# Side-chain edits at a minibinder's interface with a nanohaloarchaeal peroxiredoxin

The site on this peroxiredoxin from *Candidatus* Nanohaloarchaea poses a problem of mixed chemistry. Aromatic and sulfur-containing side chains lie close to acidic and basic ones, so a binder must cover nonpolar surface while accommodating the charges beside it. Here a 76-residue minibinder meets the site with two helices.

Target sequence: MVEVGEKAPFFSEMKVGGESDEFVLERKLDFGPVVLAFFPAAFSSPCEEEFDKLKNLSKSLSRSQGHVVGVSADSPFCLEKFREDKEVDFDLVSDMGGRVSSSYGVKVDIPELGLYGVSNRSVFVLDAEGNVIFKWAAENPAEQPDMDRVRKEVKSLSR

Starting design: MPDSEYRLTESQFKRKGREILELYRETGERKAAERLYEVLIASVEGDGYRRANGELVPADEVLREADEARARVRAR

Backbone model:
């Protein structure tokens, strides 16, 4: 798993959101800190609940130049529908094949849910230089990240 | 992983992925788009894309089949 104080693995993958269909992490960091929110599967109840909190986080960070980005192994087509249905206002990256989740050390199987090669629910806060300043990963399927802590970590970088 | 005649380049993958996303936006055919995209993903991993019989498929053939499949979906 990527650790606090390390450079985050850079990546480029298909995304939904905004005008471009390609997400390039290095380019996104030119605009400020990034919150990478890995999640197991769109349209599952736990991910929908988390996304209500992520949407609130995204809105609270817009003036602090912080950017929320969701990442899952869902197809771009699934993510586009999910983004529309849940009115998500930030980019969702399709990590189908699990290349990004593997590089971050958060790729898991959840056989009891029939999910294989998905992203464990996790959050990484990156400063504008791509350093990991905060990380969190769920130890069980019901666990949710502390969004107040995430918000504080991002705001500490925008000064 | 070295370049080979059996793997798409990242540029080819991104271009075709964009074309399939556009197809989905135009037609709403999510399952067809996902099947096409799965082939592209396989084409940038490991040795490349293999058919069910184990045959490794050249990248140029993958691109042609993707174009043909896209045209079939669009004609629906």
């Amino acid at each position: 798993m990527v650790e606090v104080g390390e450079k985050a693995p850079f990546f480029s993958e298909m995304k939904v959101g905004g005008e471009s269909d390609e997400f390039v992490l290095e380019r996104k960091l030119d605009f400020g800190p990034v919150v990478l929110a890995f999640f197991p599967a769109a349209f599952s109840s736990p991910c929908e609940e988390e996304f209500d909190k992520l949407k609130n986080l995204s809105k609270s960070l817009s003036r602090s130049q912080g950017h929320v980005v969701g990442v899952s192994a869902d197809s771009p087509f699934c993510l586009e529908k999910f983004r529309e249905d849940k009115e998500v206002d930030f980019d969702l990256v399709s990590d189908m094949g699990g290349r990004v989740s593997s590089s971050y050390g958060v790729k898991v199987d959840i056989p009891e849910l029939g999910l294989y090669g998905v992203s464990n629910r996790s959050v990484f806060v990156l400063d504008a230089e791509g350093n990991v300043i905060f990380k969190w990963a769920a130890e069980n399927p019901a666990e949710q990240p502390d969004m107040d802590r995430v918000r504080k970590e991002v705001k500490s970088l925008s000064r | 992983m070295p370049d080979s005649e059996y793997r798409l380049t990242e540029s080819q993958f991104k271009r075709k992925g964009r074309e399939i996303l556009e197809l989905y936006r135009e037609t709403g055919e999510r399952k067809a788009a996902e099947r096409l995209y799965e082939v592209l993903i396989a084409s940038v991993e490991g040795d490349g894309y293999r058919r069910a019989n184990g045959e490794l498929v050249p990248a140029d053939e993958v691109l042609r089949e993707a174009d043909e499949a896209r045209a079939r979906v669009r004609a629906r």

All structures and binding outcomes described here are computed predictions, with no affinity measurements behind them. Each trial makes one edit to the incumbent, the best design up to that point, and is compared with it.

## The flanks of the binder's helices and the adjoining loop

Trial 1 changes Ala33 to Leu in the binder's second helix, and the edit is predicted to be harmless. Alanine rests against the target's Phe77, whereas leucine only grazes the ring. The larger hydrophobic side chain thus adds no packing, and the starting design remains the incumbent.

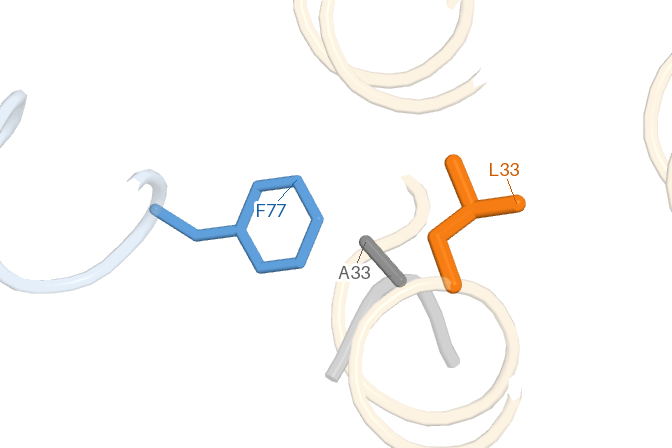
Ala33 to Leu beside the target's Phe77, with the old side chain in gray, the new one in orange and target residues in blue. Each close-up shows one of several predicted models, with close polar atoms joined by dashes; the text follows the consensus of the predictions, so the two can differ.

In trial 2, Gly17 to Gln in the first helix is predicted to weaken binding. The glycine lies just within reach of the target's Met14, and the variant cannot be placed reliably on the target. A long polar side chain may not fit where the helix passes so close. Gly17 stays.

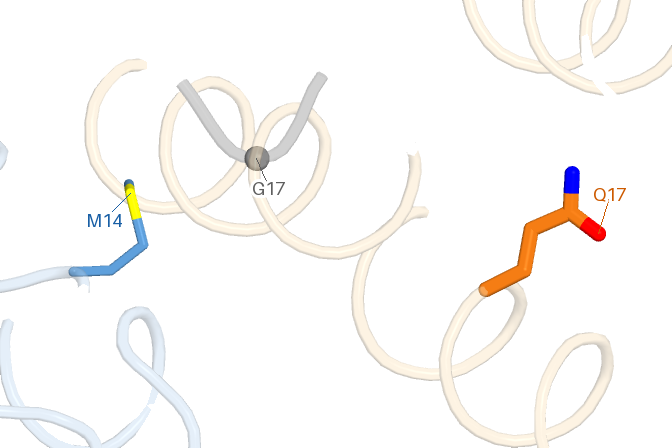
Gly17 to Gln near the target's Met14, with the variant laid onto the earlier design's pose.

Trial 3 takes Glu45 to Gly, in a binder loop, and predicted affinity is essentially unchanged. Glutamate brushes the target's Gly97, while glycine makes no consistent contact. That light touch appears dispensable, but removing it brings no gain, so the edit is not kept.

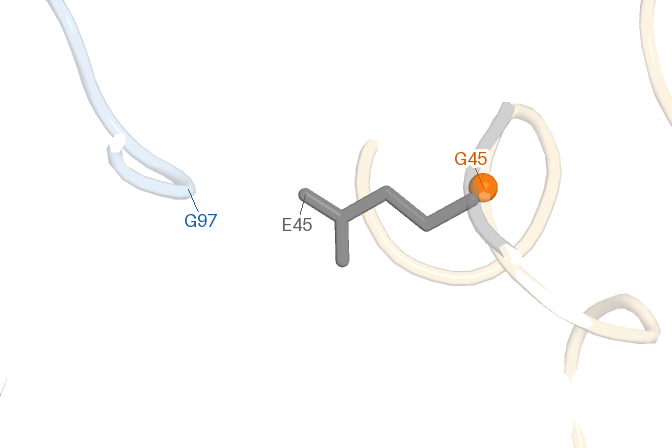
Glu45 to Gly near the target's Gly97.

With Arg30 to Thr in trial 4, predicted affinity decreases. From the second helix, arginine lightly touches the target's Phe77 and Cys78; with threonine, the binding mode becomes uncertain. A short, β-branched residue may lack the reach or support the helix less well, though such faint contacts cannot settle the cause. Arg30 is retained.

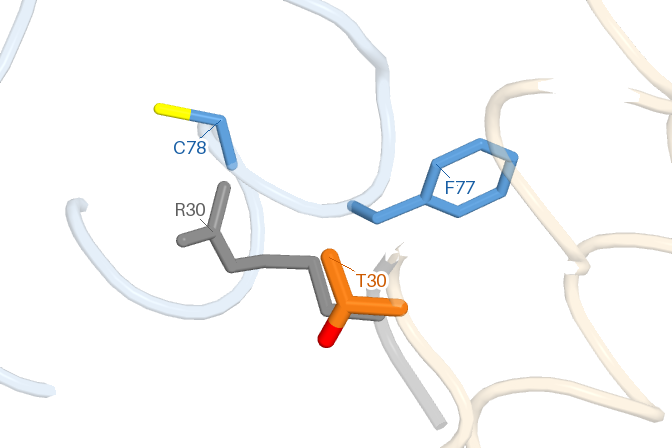
Arg30 to Thr beside the target's Phe77 and Cys78.

Trial 5, Phe13 to Leu in the first helix, is predicted to be neutral. Either side chain makes only glancing contact with the target's Arg99, which suggests that the aromatic ring contributes little to the interface. The incumbent stands.

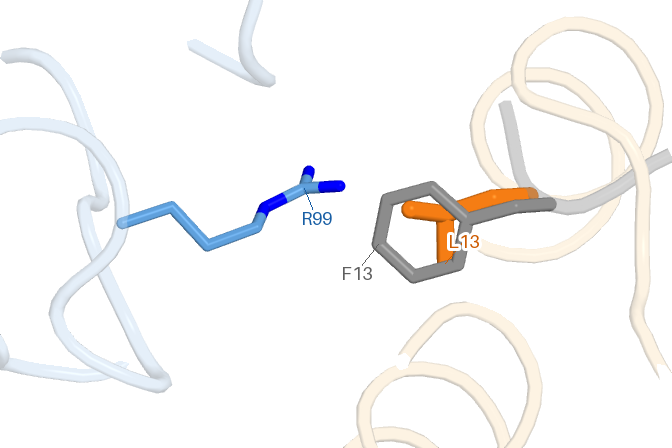
Phe13 to Leu near the target's Arg99.

## Around the target's Phe77, Gly97 and Arg99

Trial 6 changes Tyr24 to Lys and is predicted to be harmful. This first-helix tyrosine lies against the target's Phe77 and Glu80, and the lysine variant yields no dependable model of the complex. Lysine could in principle pair with Glu80, but it probably makes a poor substitute for a broad ring next to Phe77. Tyr24 stays.

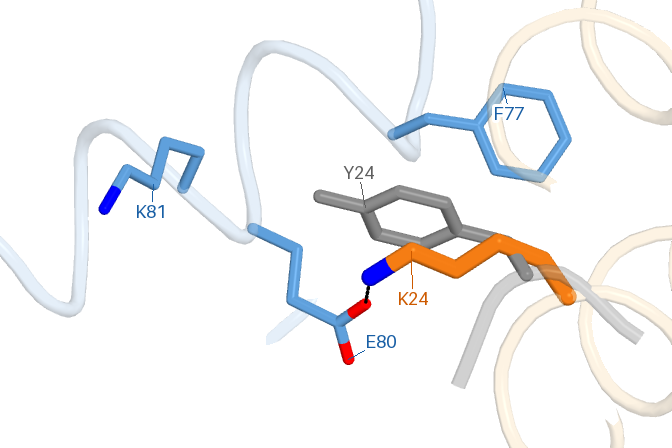
Tyr24 to Lys among the target's Phe77, Glu80 and Lys81.

In trial 7, Glu45 to Ser is predicted to strengthen binding, and the variant becomes the incumbent. The loop gives up its faint contact with the target's Gly97, and serine forms no lasting replacement. Glycine removed the same contact and the same charge without benefit, so the contacts do not explain this gain. An effect on the loop's own conformation is possible.

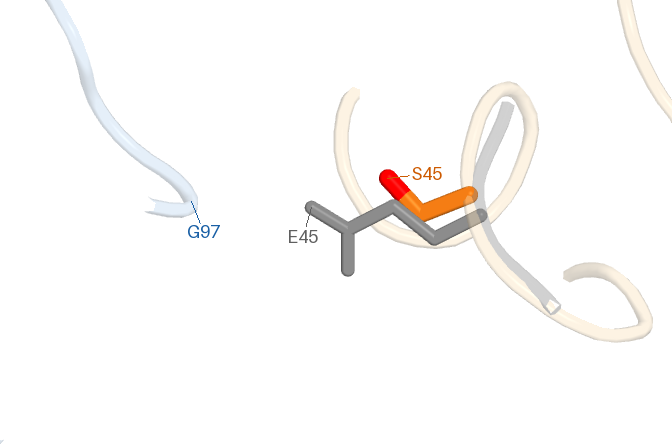
Glu45 to Ser near the target's Gly97.

Predicted affinity decreases sharply in trial 8, with Leu21 to Phe. The leucine, in the middle of the first helix's binding face, fits against the target's Asp21 and Phe77. With phenylalanine, no trustworthy binding geometry emerges. The edit preserves hydrophobicity, so the ring's bulk and rigidity are the likelier difficulty. Leu21 is kept.

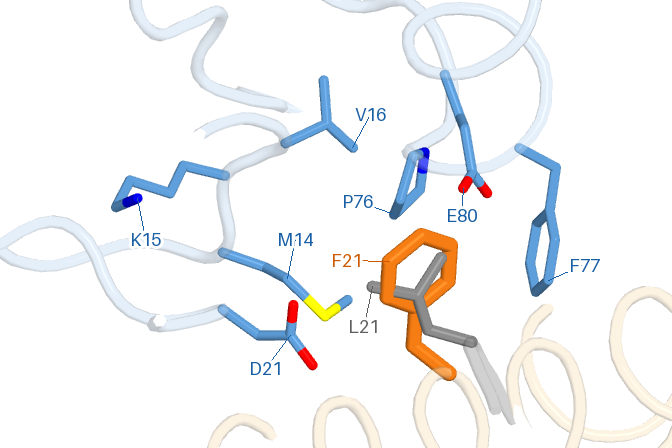
Leu21 to Phe amid target residues including Met14, Asp21, Pro76 and Phe77.

Trial 9 shortens Glu10 to Asp in the first helix, which is predicted to weaken binding. Glutamate forms a salt bridge with the target's Arg99, whereas aspartate merely skims Arg99 and Ser12. The binder's Lys14 also ceases to lie near the like charge of Arg99, but any relief is evidently insufficient. Aspartate, one methylene shorter, seems unable to span the gap, and Glu10 remains.

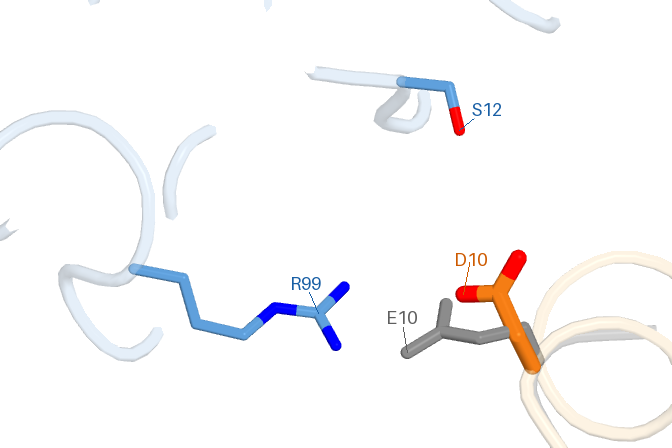
Glu10 to Asp near the target's Ser12 and Arg99.

Ala33 to Phe, in trial 10, is predicted to be very harmful and is discarded. Alanine's methyl group sits against the target's Phe77, and with a ring in its place the binder has no well-defined position. Since leucine was tolerated, the limit may lie in accommodating a large, rigid side chain so near Phe77.

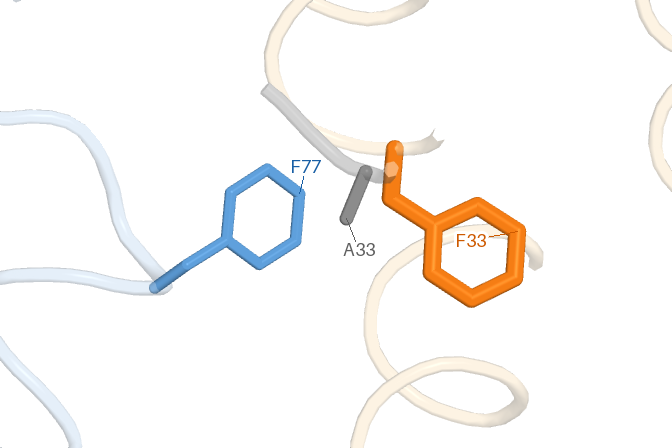
Ala33 to Phe beside the target's Phe77.

## Beside the target's Met96, Arg99 and Phe77

Trial 11 trims Ile41 to Val in the second helix, and predicted affinity increases substantially. Both residues nestle against the target's Met96, so the contacts alone do not account for the size of the gain. Valine keeps the nonpolar, β-branched character with one carbon fewer and may let the helix settle more comfortably against the methionine. Val41 joins Ser45 in the incumbent.

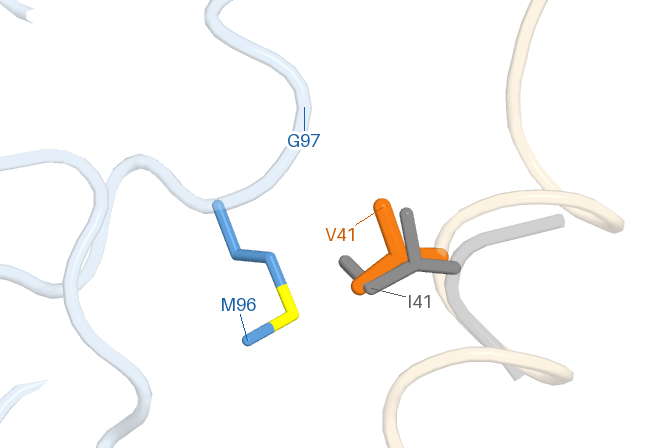
Ile41 to Val beside the target's Met96 and Gly97.

In trial 12, Glu10 to Met is predicted to weaken binding greatly. Methionine has comparable length but no charge with which to bridge to the target's Arg99, and the modelled complex becomes unreliable. Together with the aspartate result, this suggests that the position needs both negative charge and reach. The edit is dropped.

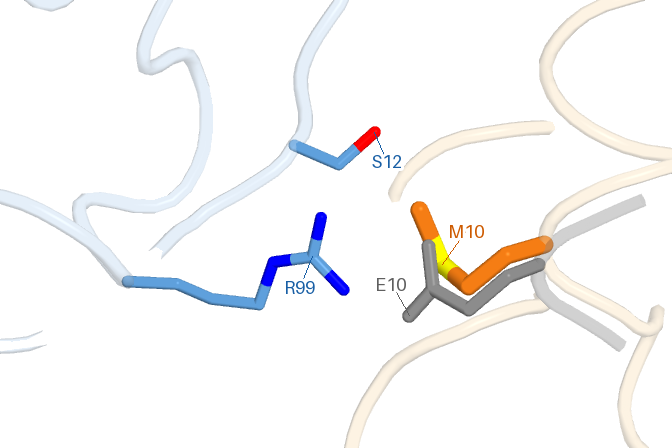
Glu10 to Met near the target's Ser12 and Arg99.

Trial 13, Ile20 to Leu in the first helix, is predicted to be helpful. Leucine maintains the contact with the target's Phe77, and the neighbouring binder residue Leu21 now also meets the target's Pro76. Moving the branch point away from the backbone generally suits a helix, and here it may allow a closer fit across the nonpolar patch. Leu20 is carried forward with Val41 and Ser45.

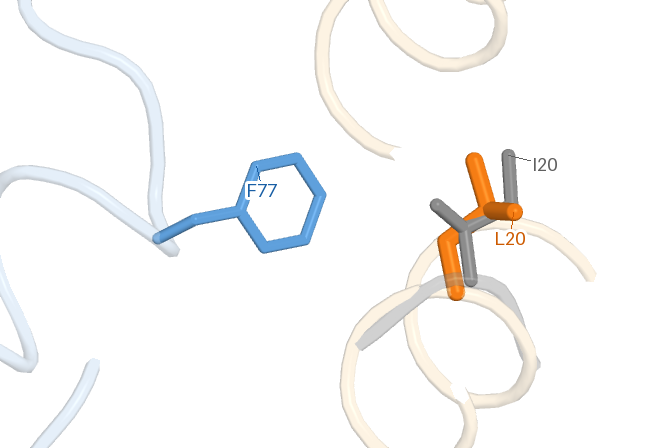
Ile20 to Leu beside the target's Phe77.

## The target's acidic residues and the adjacent nonpolar patch

Trial 14 repeats Leu21 to Phe on the updated incumbent, and predicted affinity again decreases steeply. The ring retains leucine's contacts with the target's Asp21, Pro76 and Phe77 and extends to Met14 and Val16. However, the binder's Arg25 no longer lies against the target's Glu80. The extra bulk plausibly disturbs the surrounding fit by more than the added contacts repay, and Leu21 stays.

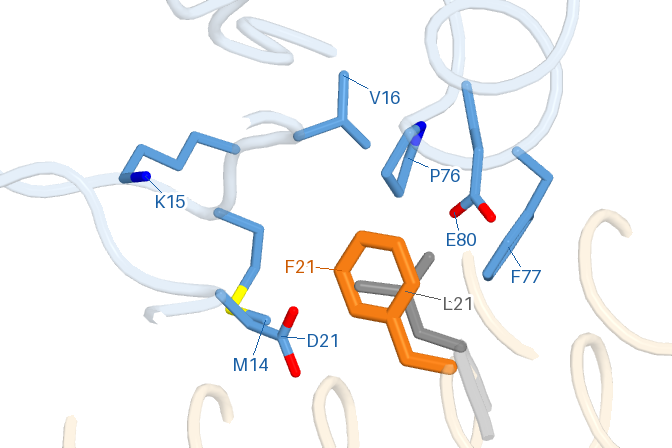
Leu21 to Phe amid target residues including Met14, Val16, Asp21, Pro76, Phe77 and Glu80.

Trial 15 reverses a charge in the first helix, Lys14 to Glu, and is predicted to be severely harmful. Lysine hydrogen-bonds to the target's Ser12, including its backbone, lies along Glu13, Met14 and Glu22, and forms a salt bridge with Glu22. Glutamate retains contact only with Glu22, now as a like charge. Lost bonding and new repulsion probably outweigh the removal of a positive charge near the target's Arg99. Lys14 is retained.

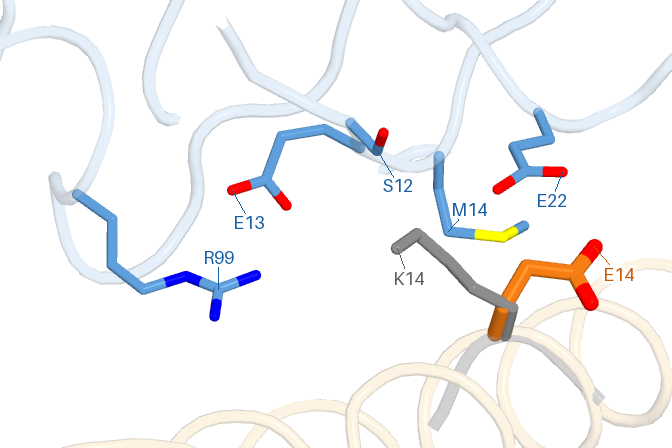
Lys14 to Glu among the target's Ser12, Glu13, Met14, Glu22 and Arg99.

Ala33 to Ser leaves predicted affinity about the same in trial 16. Serine rests against the target's Phe77 much as alanine does, so a small polar group appears acceptable at this spot. With nothing gained, the incumbent keeps alanine.

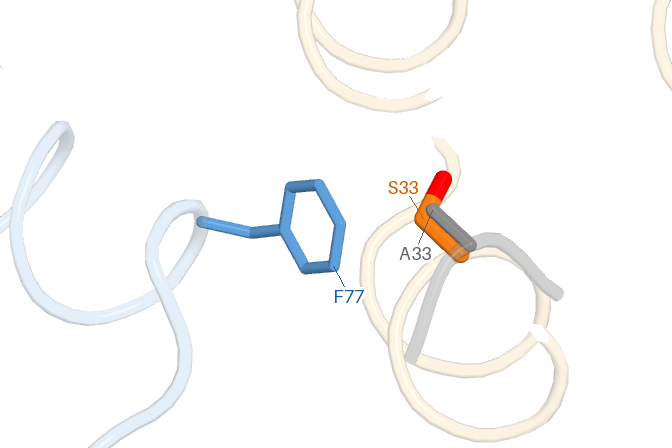
Ala33 to Ser beside the target's Phe77.

In trial 17, Leu21 to Tyr is predicted to weaken binding markedly. Tyrosine keeps the target's Asp21 and Phe77 as partners, loses Pro76, reaches Met14 and Val16, and hydrogen-bonds to Glu80. Meanwhile the binder's Lys14 trades its packing along the target's Glu13, Met14 and Glu22 for packing against Ser12. As with phenylalanine, a ring here seems to unsettle nearby residues, and the new hydrogen bond does not compensate. The edit is not adopted.

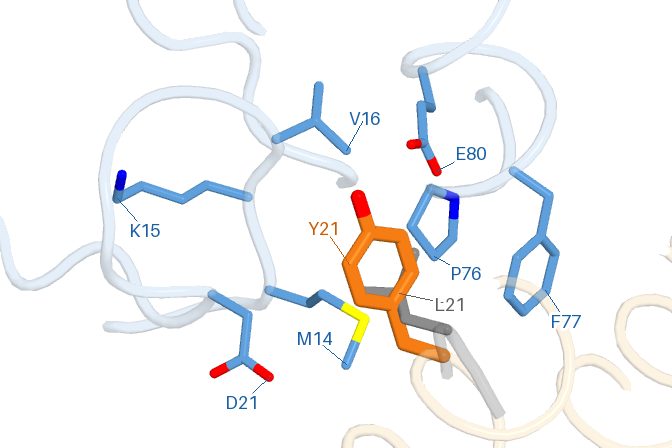
Leu21 to Tyr amid target residues including Met14, Val16, Asp21, Phe77 and Glu80.

Trial 18 changes Arg25 to Thr in the first helix, with a large decrease in predicted affinity. Arginine forms salt bridges with the target's Asp21 and Glu80 and lies alongside the latter. The threonine variant has no convincing placement, probably because a short, neutral side chain cannot engage these carboxylates in the same way. Arg25 stays.

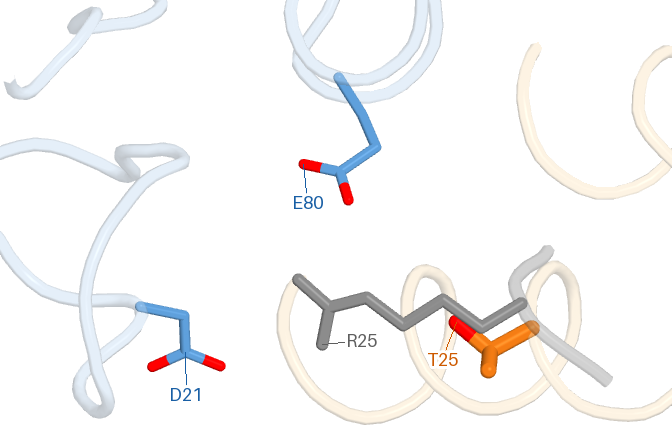
Arg25 to Thr near the target's Asp21 and Glu80.

## The interface as a whole

The best design is the incumbent from trial 13, carrying Ile20 to Leu, Ile41 to Val and Glu45 to Ser. It is predicted to bind much more strongly than the starting design, and its interface is modelled with confidence.

Final design: MPDSEYRLTESQFKRKGRELLELYRETGERKAAERLYEVLVASVSGDGYRRANGELVPADEVLREADEARARVRAR

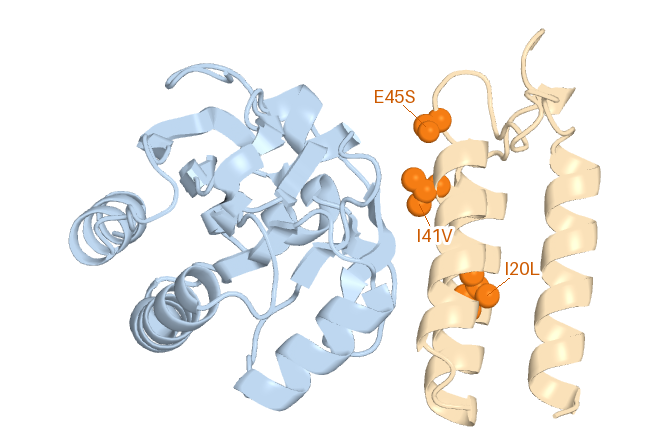
The final complex, with the target in pale blue, the binder in pale orange and the side chains that differ from the start as orange spheres.

The predictions favor a closely fitted nonpolar centre over the target's Pro76, Phe77 and Met96. On the binder, this means leucine at positions 20 and 21, tyrosine at 24 and the compact valine at 41. The binder's Glu34, Tyr37 and Glu38 also cover this region, with Glu34 hydrogen-bonding to the target's Ser75, although no trial tests them.

Around that centre, the predictions favor long side chains of complementary charge: the binder's Glu10 for the target's Arg99, Lys14 for Glu22 and Ser12, and Arg25 for Asp21 and Glu80. They also prefer the binder's Gly17 to glutamine, Arg30 to threonine and, for reasons the contacts leave open, Ser45 to glutamate. Binder position 13 accepts phenylalanine or leucine, and position 33 accepts alanine, serine or leucine.

The changes to avoid, according to these predictions, are aromatic rings at binder positions 21 and 33, lysine in place of Tyr24, and edits that shorten, neutralize or reverse the salt-bridging side chains. At this site, preserving the existing fit appears to matter more than adding contacts.